# Design review: a minibinder for L-threonylcarbamoyladenylate synthase

This site on bacterial L-threonylcarbamoyladenylate synthase mixes charge and hydrophobic surface at close range. A helix carries acidic side chains among its leucines, while the neighbouring strands offer valines, backbone hydrogen-bonding groups and basic side chains. A binder has to cover the nonpolar patches without cutting the polar groups off from water or a partner.

Target sequence: MDQEIKQCIQTLENGGLILYPTDTVWGIGCDATNVAAVEKIYALKQRSNSKTMICLVANDFMLEQHVEKVPELAYDIIDLATKPTTIVYDSPKGVAANLIANDNTLAIRVANDQFCQFLIKKFKKPIVSTSANIAGQPTPNSFKEISNEILKGVDYIVNLDRDKINSTPSSIIMLGNDGTVKVIRE

Starting design, a minibinder of 91 residues: SRAGMTFREQTEELVEHLRREGELGRVLGLIRAAKRAVRPRTRRSKRMAAYLEVLEKIAADGDFDALNSLSPTQQLRVLVLIAVFGQVPID

Predicted starting complex, target first:
């Protein structure tokens, strides 16, 4: 674990891309504060930046650093979620501008798995997460389903949990500053 | 549609939807598991334990009068939490 975290941090600090396990599917990640690194992910996935990518944070403290006002309902959802849950917040801050949606929102998940917890806590900044596939292709449910194009396109591939199969979808909830709430089944 | 519906009315509609889909038992099981896991030591966890009591009364007994003592903000929280346990879209 420690060597994999060290390699990931070195890669992230150099503006590189990592391929890493998460509490959902394997993800392509980068420093969420680095505009150029975020552009590399859009290019690798052949994906318009109008599509949402999420940020992973380690805890409530980091979440609060990247959203102007975290709604109280968000804490209740995070505490009670029985599966990985992504919340779309208004008025994000302190992330690369090309991650922010046209309506001034950002999808953020508080990561629950051990690997992401260690990585994000050591890196001390949010990390981008998106599925490890070319846009329009099926989401890989395991490491072995990840195409060679993705494997060759990242700068570091984590050598942990490569036999793990995870097809659990993340729940997505939109929490607007105007009090709107939208729960999406995905 | 949700235009003009109170949070209580939306909660009633959501629970009836879960009942029709055969999902209410699963949701009640999740509520009860969450109740067993919560340790009401802090203001936040005590508030959560109180919400779980209301959620159980609604899901197990159809006791929507449990919402009567809650503010509109609290009623919205109950509605959203049931939707999250039930994996049901709401607006």
């Amino acid at each position: 674990m420690d060597q994999e975290i060290k390699q990931c941090i070195q890669t992230l600090e150099n503006g590189g891309l990592i391929l890493y396990p998460t509490d959902t599917v394997w993800g392509i990640g980068c420093d969420a504060t680095n505009v150029a690194a975020v552009e590399k992910i859009y290019a690798l996935k052949q994906r318009s930046n109008s599509k949402t990518m999420i940020c992973l944070v380690a805890n409530d403290f980091m979440l609060e650093q990247h959203v102007e006002k975290v709604p109280e309902l968000a804490y209740d959802i995070i505490d009670l979620a029985t599966k990985p849950t992504t919340i779309v917040y208004d008025s994000p801050k302190g992330v690369a501008a090309n991650l922010i949606a046209n309506d001034n929102t950002l999808a953020i998940r508080v990561a629950n798995d051990q690997f992401c917890q260690f990585l994000i806590k050591k890196f001390k900044k949010p990390i981008v997460s998106t599925s490890a596939n070319i846009a329009g292709q099926p989401t890989p449910n395991s490491f072995k389903e990840i195409s060679n194009e993705i494997l060759k396109g990242v700068d570091y591939i984590v050598n942990l949990d490569r036999d793990k199969i995870n097809s659990t979808p993340s729940s997505i909830i939109m929490l607007g500053n105007d009090g709107t709430v939208k729960v999406i089944r995905e | 549609s949700r235009a003009g519906m109170t949070f209580r009315e939306q909660t009633e509609e959501l629970v009836e939807h879960l009942r029709r889909e055969g999902e209410l038992g699963r949701v009640l099981g999740l509520i009860r598991a969450a109740k067993r896991a919560v340790r009401p030591r802090t203001r936040r966890s005590k508030r959560m334990a109180a919400y779980l009591e209301v959620l159980e009364k609604i899901a197990a007994d159809g006791d929507f009068d449990a919402l009567n003592s809650l503010s509109p903000t609290q009623q919205l929280r109950v509605l959203v939490l049931i939707a999250v346990f039930g994996q049901v879209p709401i607006d």

All structures and changes in binding here come from computation, not experiment. Each variant is made from the incumbent, the best design so far, and compared with it. Edits are always to the binder.

In the starting model, binder helix 3 faces the target's acidic helix, binder helix 5 spans that helix and the strands, and the binder's terminal loop runs along a strand.

## The acidic helix and its margins

The first variant pairs L30R with R44A, and computed binding goes down sharply. In the incumbent, binder R44 forms salt bridges with target D60 and D79 and rests against target Y75, while binder L30 only grazes target T82. The variant cannot be placed reliably on the target. Alanine has neither the reach nor the charge of arginine, which is a plausible cause, although the new charge at binder position 30 may contribute.

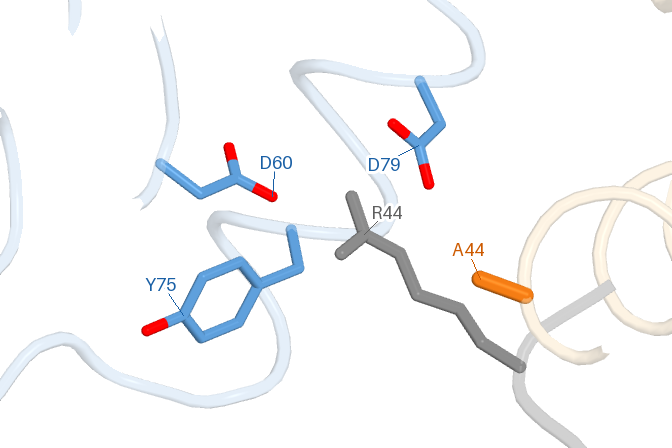
R44A beside target D60, Y75 and D79, with the old side chain in gray, the new one in orange and target residues in blue. Here and below, any dashes link polar atoms that lie close in one sampled model; the discussion ignores those that don't recur across predictions.

With A34F and D91V, computed binding goes down. Both original residues are peripheral: binder A34 brushes target L80, and binder D91 brushes target V181 and K182. The model gives no dependable arrangement for the variant, and such faint starting contacts do not explain the loss.

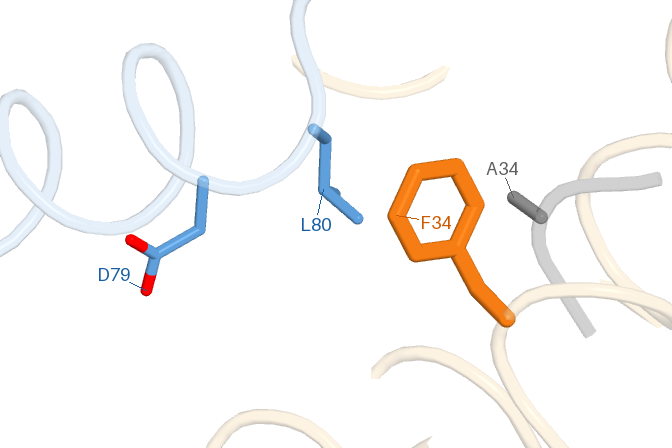
A34F with target D79 and L80.

Computed binding also goes down for R77W with V88D. Binder R77 lies against target L73 and pairs with target D76, whereas binder V88 just reaches target V183. The new contacts are unknown because the variant's placement is uncertain. A bulky indole may fit poorly against the helix, or a carboxylate may be unwelcome beside the target valine. The starting design remains the incumbent.

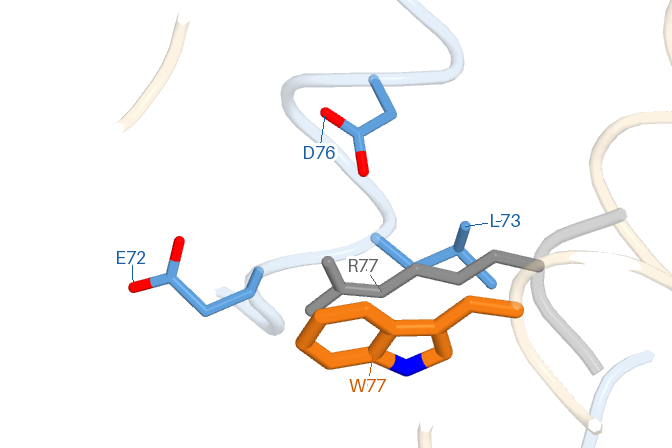
R77W with target E72, L73 and D76.

## The terminal loop and the target strands

The next variant combines R77H and Q87D, and computed binding goes up by a large margin. Binder H77 keeps the packing against target L73 but gives up the salt bridge to target D76. In the loop, binder Q87 has a hydrogen bond involving the backbone with target R185; its replacement, D87, lies against that arginine and forms salt bridges with it and with target K83. Binder L81 also gains contact with target D76, and binder V84 with target A81.

A carboxylate between basic side chains is an attractive explanation, though the smaller histidine may also let helix 5 settle more closely. Their shares cannot be separated, and both edits are carried forward.

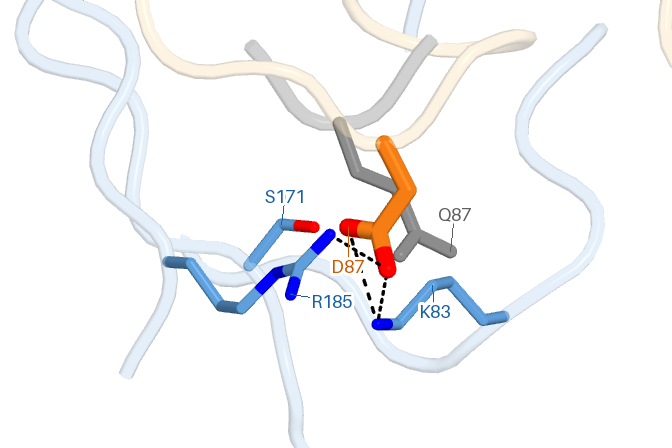
Q87D with target K83, S171 and R185.

Y51H together with D91P sends computed binding far down. Binder position 51 skims target D76 with either ring. Binder D91 rests on target K182 in this incumbent, but proline makes no lasting contact, and neighbouring binder I90 loses its backbone hydrogen bond to target V183. Proline may bend the tail out of register with the strand, although a cost from the histidine cannot be excluded.

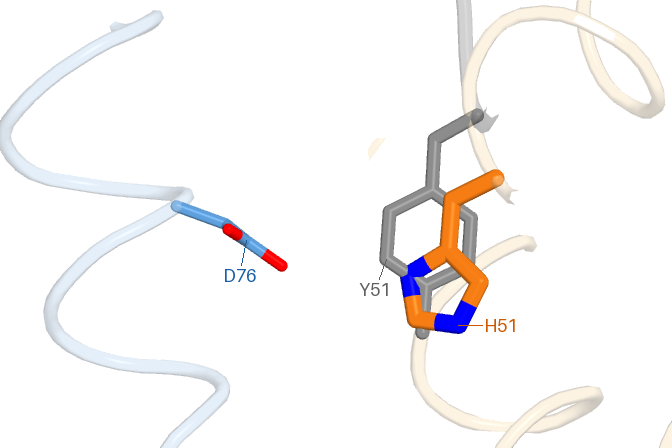
Y51H with target D76.

## Helix 3 and the target carboxylates

For R47V with L76F, computed binding goes down steeply. Binder R47 lies along target E72 and forms salt bridges with target E72 and D76, while valine holds no stable contact. Binder F76 meets target V181 as the leucine does, and binder V84 loses target A81. Removing a positive charge from beside these carboxylates seems the likelier cause, but the larger ring is not tested alone.

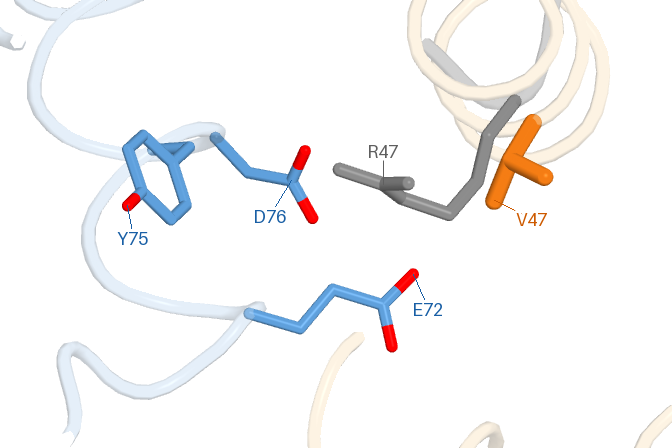
R47V with target E72, Y75 and D76.

Combining R44L and I90P takes computed binding far down as well. No trustworthy model of the complex results, so the explanation rests on what is removed. Leucine cannot replace the salt bridges from binder R44 to target D60 and D79. Binder I90 both packs against target V183 and pairs with its backbone, and proline, with a constrained ring and no amide hydrogen, is poorly suited to strand pairing. Either edit could account for the drop.

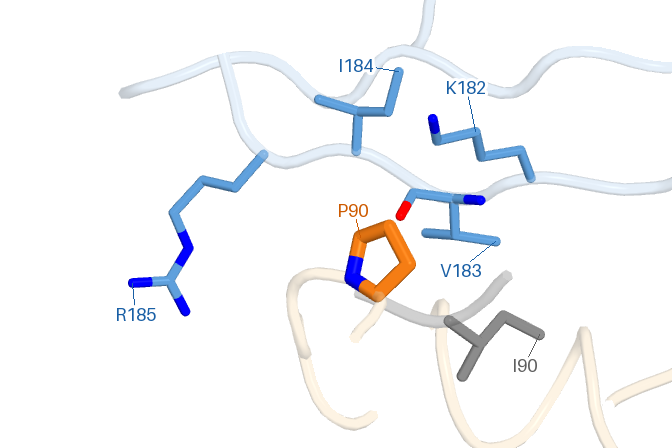
I90P, with the variant laid onto the earlier design's pose, beside target K182, V183, I184 and R185.

A variant carrying R47K, F85W and V88F sees computed binding go down heavily. Binder K47 retains the salt bridges to target E72 and D76 but not arginine's packing on E72. Binder W85 presses against target L80 and hydrogen bonds to its backbone, where phenylalanine makes only glancing contact. Binder position 88 stays at the fringe of target V183.

The surrounding contacts shift too. Binder M48 gains target D76, and binder H77 gains target E72 and a hydrogen bond to D76, while binder L81 and V84 lose target D76 and A81, respectively. The larger aromatics may unseat helix 5, or lysine may be a poor stand-in for arginine. New contacts evidently do not guarantee a better prediction.

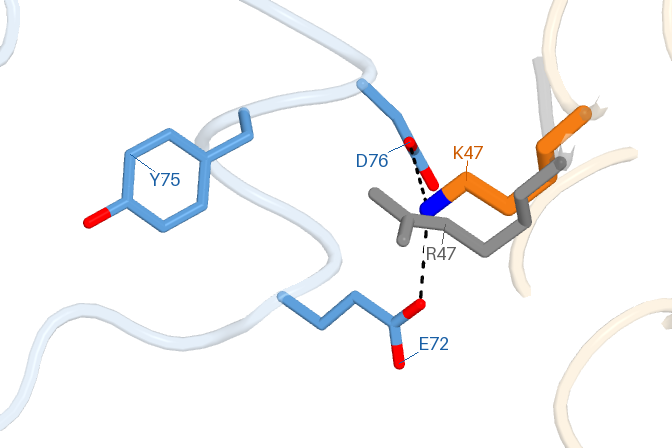
R47K with target E72, Y75 and D76.

## Helix 5 and the strand surface

With L55M and L76Q, computed binding goes up. Binder position 55 has no persistent target contact before or after. At binder position 76, glutamine trades leucine's packing on target V181 for a hydrogen bond to the backbone of target G179. Elsewhere, binder M48 gains target D76 and binder L81 gains target L73, while binder V84 loses target A81. The gain could come from satisfying a backbone polar group, or indirectly from methionine adjusting the binder's own packing. Both edits enter the incumbent.

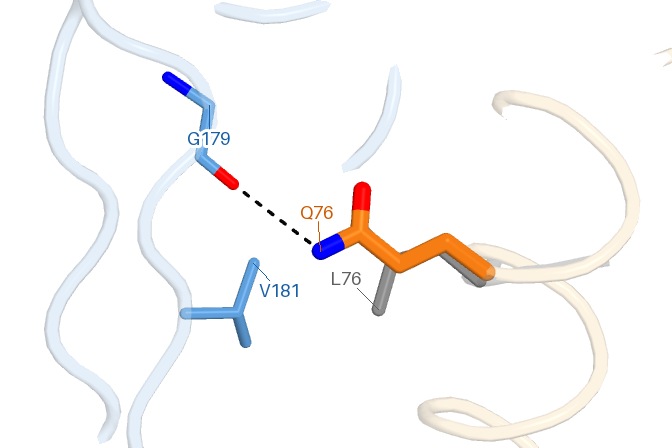
L76Q with target G179 and V181.

Computed binding goes up again with E23R, Q76M and F85L. Binder M76 drops the hydrogen bond to target G179 and returns to packing on target V181. Binder L85 keeps the contact that F85 makes with target L80 in the incumbent. Binder V84 regains target A81, and binder L52 leaves target L80.

Flexible or smaller nonpolar side chains may fit this surface more easily. Binder R23, replacing a glutamate with no stable contact, comes near the like charge of target R185, which offers no explanation for a gain. All three edits are carried forward, although each need not be helpful.

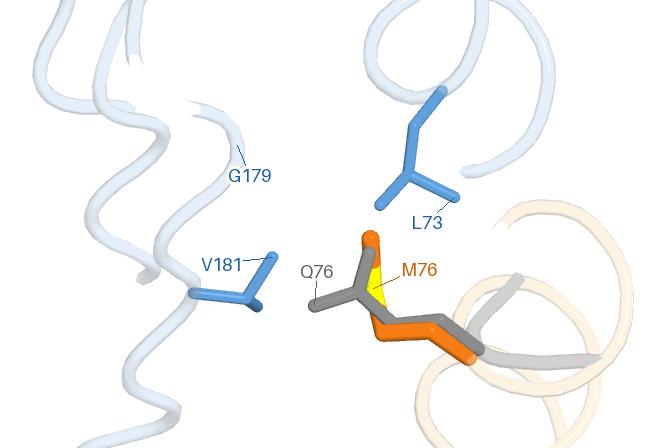
Q76M with target L73, G179 and V181.

## The surface around target D76 and D79

R44Q, R47N and D91V together bring computed binding down. Binder Q44 only skims target D79 and binder N47 only skims target E72, so the arginines' salt bridges and packing disappear. Binder V91 loses the aspartate's faint contact with the target strand. In return, binder R39 reaches target D79, binder S45 hydrogen bonds to target D76, and binder V80 meets target I77. These contacts may cushion the loss, but neutral amides appear to suit the acidic patch less well than arginines.

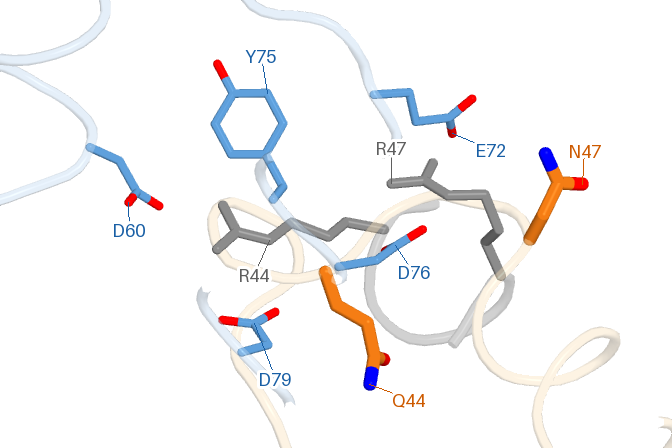
R44Q and R47N with target D60, E72, Y75, D76 and D79.

When M48S is paired with Y51M, computed binding goes down a long way. Binder M48 covers target D76 and L80, whereas serine offers just a hydrogen bond to D76. Binder position 51 remains marginal. Although binder L52 recovers target L80, packing is lost between binder R47 and target E72, binder M76 and target V181, and binder V84 and target A81. The long side chain at binder position 48 may help seat the wider interface, though removing the tyrosine could matter too.

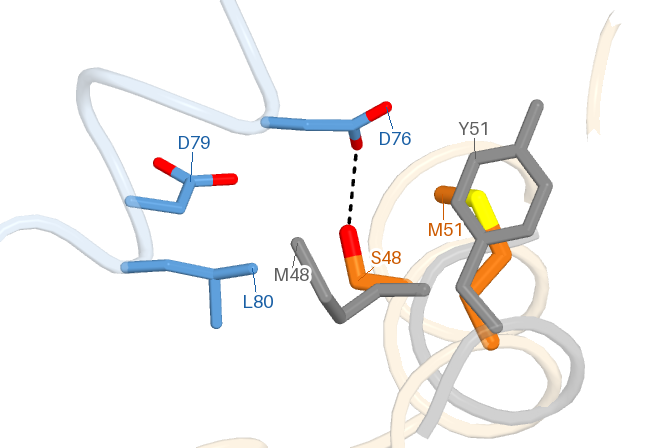
M48S and Y51M with target D76, D79 and L80.

Computed binding goes down sharply with A34G and R47K. Glycine loses the light touch of binder A34 on target L80. Lysine again preserves the salt bridges to target E72 and D76 without packing on E72. Binder L81 loses target L73, while binder D87 gains packing on target R185. Both variants containing R47K fare badly, which suggests that charge alone is insufficient there. Neither isolates the edit, however, and glycine may destabilize binder helix 2.

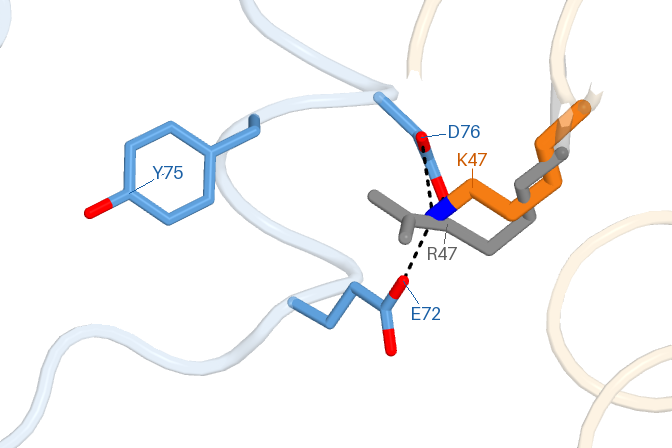
R47K beside target E72, Y75 and D76.

## The rim of the interface

The pair Y51H and V88I moves computed binding down. Binder position 51 still grazes target D76, and binder position 88 still grazes target V183, losing only a faint contact with target R185. The contacts do not explain this result.

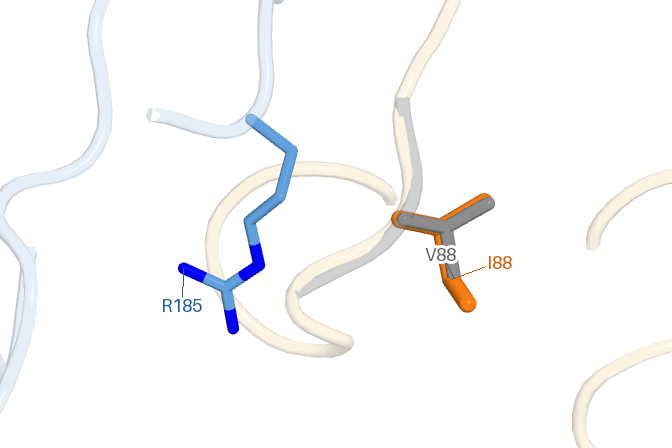
V88I with target R185.

With R32Q and A34Q, computed binding holds about level. Binder position 32 makes no sustained contact in either form, while binder Q34 packs against target L80, which alanine hardly reaches. There appears to be room for a longer polar side chain here, with no evident net benefit. The incumbent is retained.

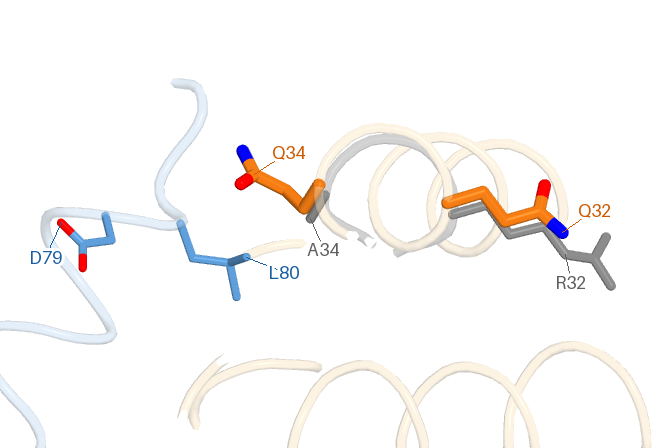
A34Q and R32Q with target D79 and L80.

## The nonpolar face of the target helix

For L81S with V88I, computed binding goes far down. Binder L81 nestles among target L73, D76, I77 and L80, and serine keeps only a trace of contact with L80. Binder position 88 stays peripheral. Binder M76 picks up target L73, and binder V80 and V84 pick up target I77, without making up the difference. A small polar residue probably leaves this patch underfilled, though V88I also appears in another losing variant and may add to the cost.

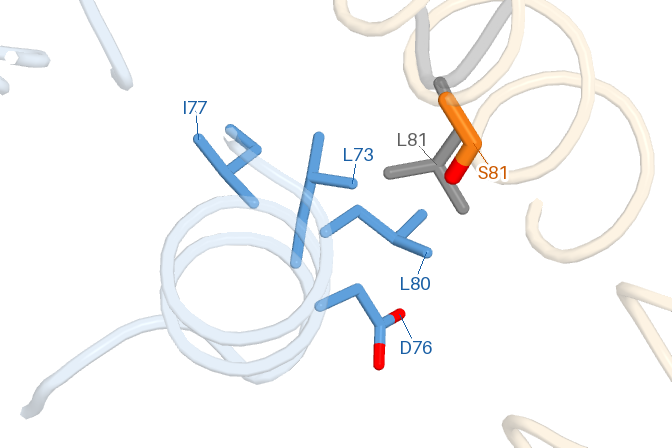
L81S with target L73, D76, I77 and L80.

R26E and L81M make computed binding go down. Binder position 26 has no regular target contact with either charge. Of the leucine's partners, binder M81 retains only target L80, while binder M76 gains target L73 and binder V80 gains target I77. Branched leucine seems to fit better than the similarly nonpolar methionine, although an indirect effect of the charge reversal remains possible.

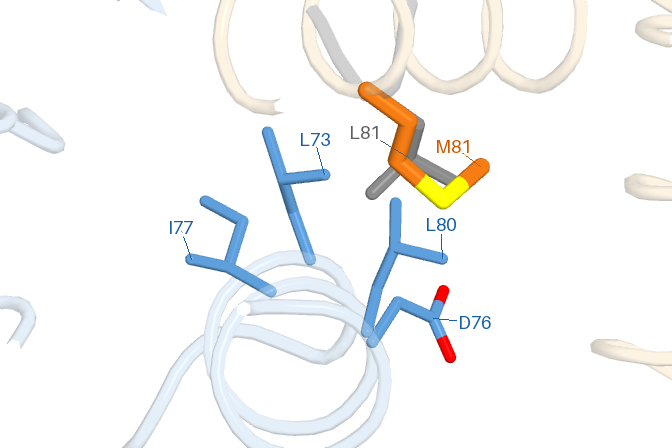
L81M with target L73, D76, I77 and L80.

## The whole interface

The best design overall is the incumbent formed by E23R, Q76M and F85L. Relative to the start it carries E23R, L55M, L76M, R77H, F85L and Q87D. Its computed binding is far higher, and its interface is modelled with confidence.

Final sequence: SRAGMTFREQTEELVEHLRREGRLGRVLGLIRAAKRAVRPRTRRSKRMAAYLEVMEKIAADGDFDALNSLSPTQQMHVLVLIAVLGDVPID

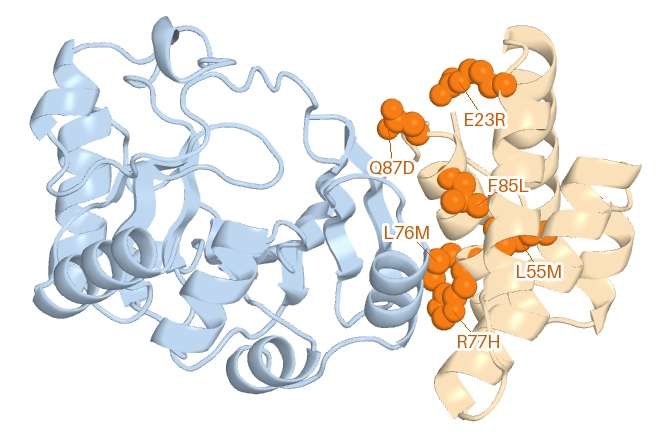
The final complex, with the target in pale blue, the binder in pale orange and side chains that differ from the start as orange spheres.

Along the acidic helix, the predictions favor arginines at binder positions 44 and 47, which combine packing with salt bridges to target D60 and D79, and to target E72 and D76, respectively. The nonpolar centre favors leucine at binder position 81, supported by binder M48 and L85 on target L80, binder H77 and V80 on target L73, and binder V84 on target A81. Binder position 76 is more permissive, accepting methionine against target V181 or glutamine bonded to target G179.

At the strand edge, the predictions favor aspartate at binder position 87, between target K83 and R185, and a tail that lets binder I90 pair with the backbone of target V183. They disfavor proline in that tail, small polar residues at binder positions 48 and 81, and replacement of either arginine, even by lysine at 47. Variants that add aromatic bulk or alter binder Y51, V88 or D91 also lose computed binding. Because every variant changes several residues, each preference is an inference, but together they point to long basic side chains at the acidic patch, closely fitting aliphatic ones in the middle, and an acidic residue with intact backbone pairing at the strand.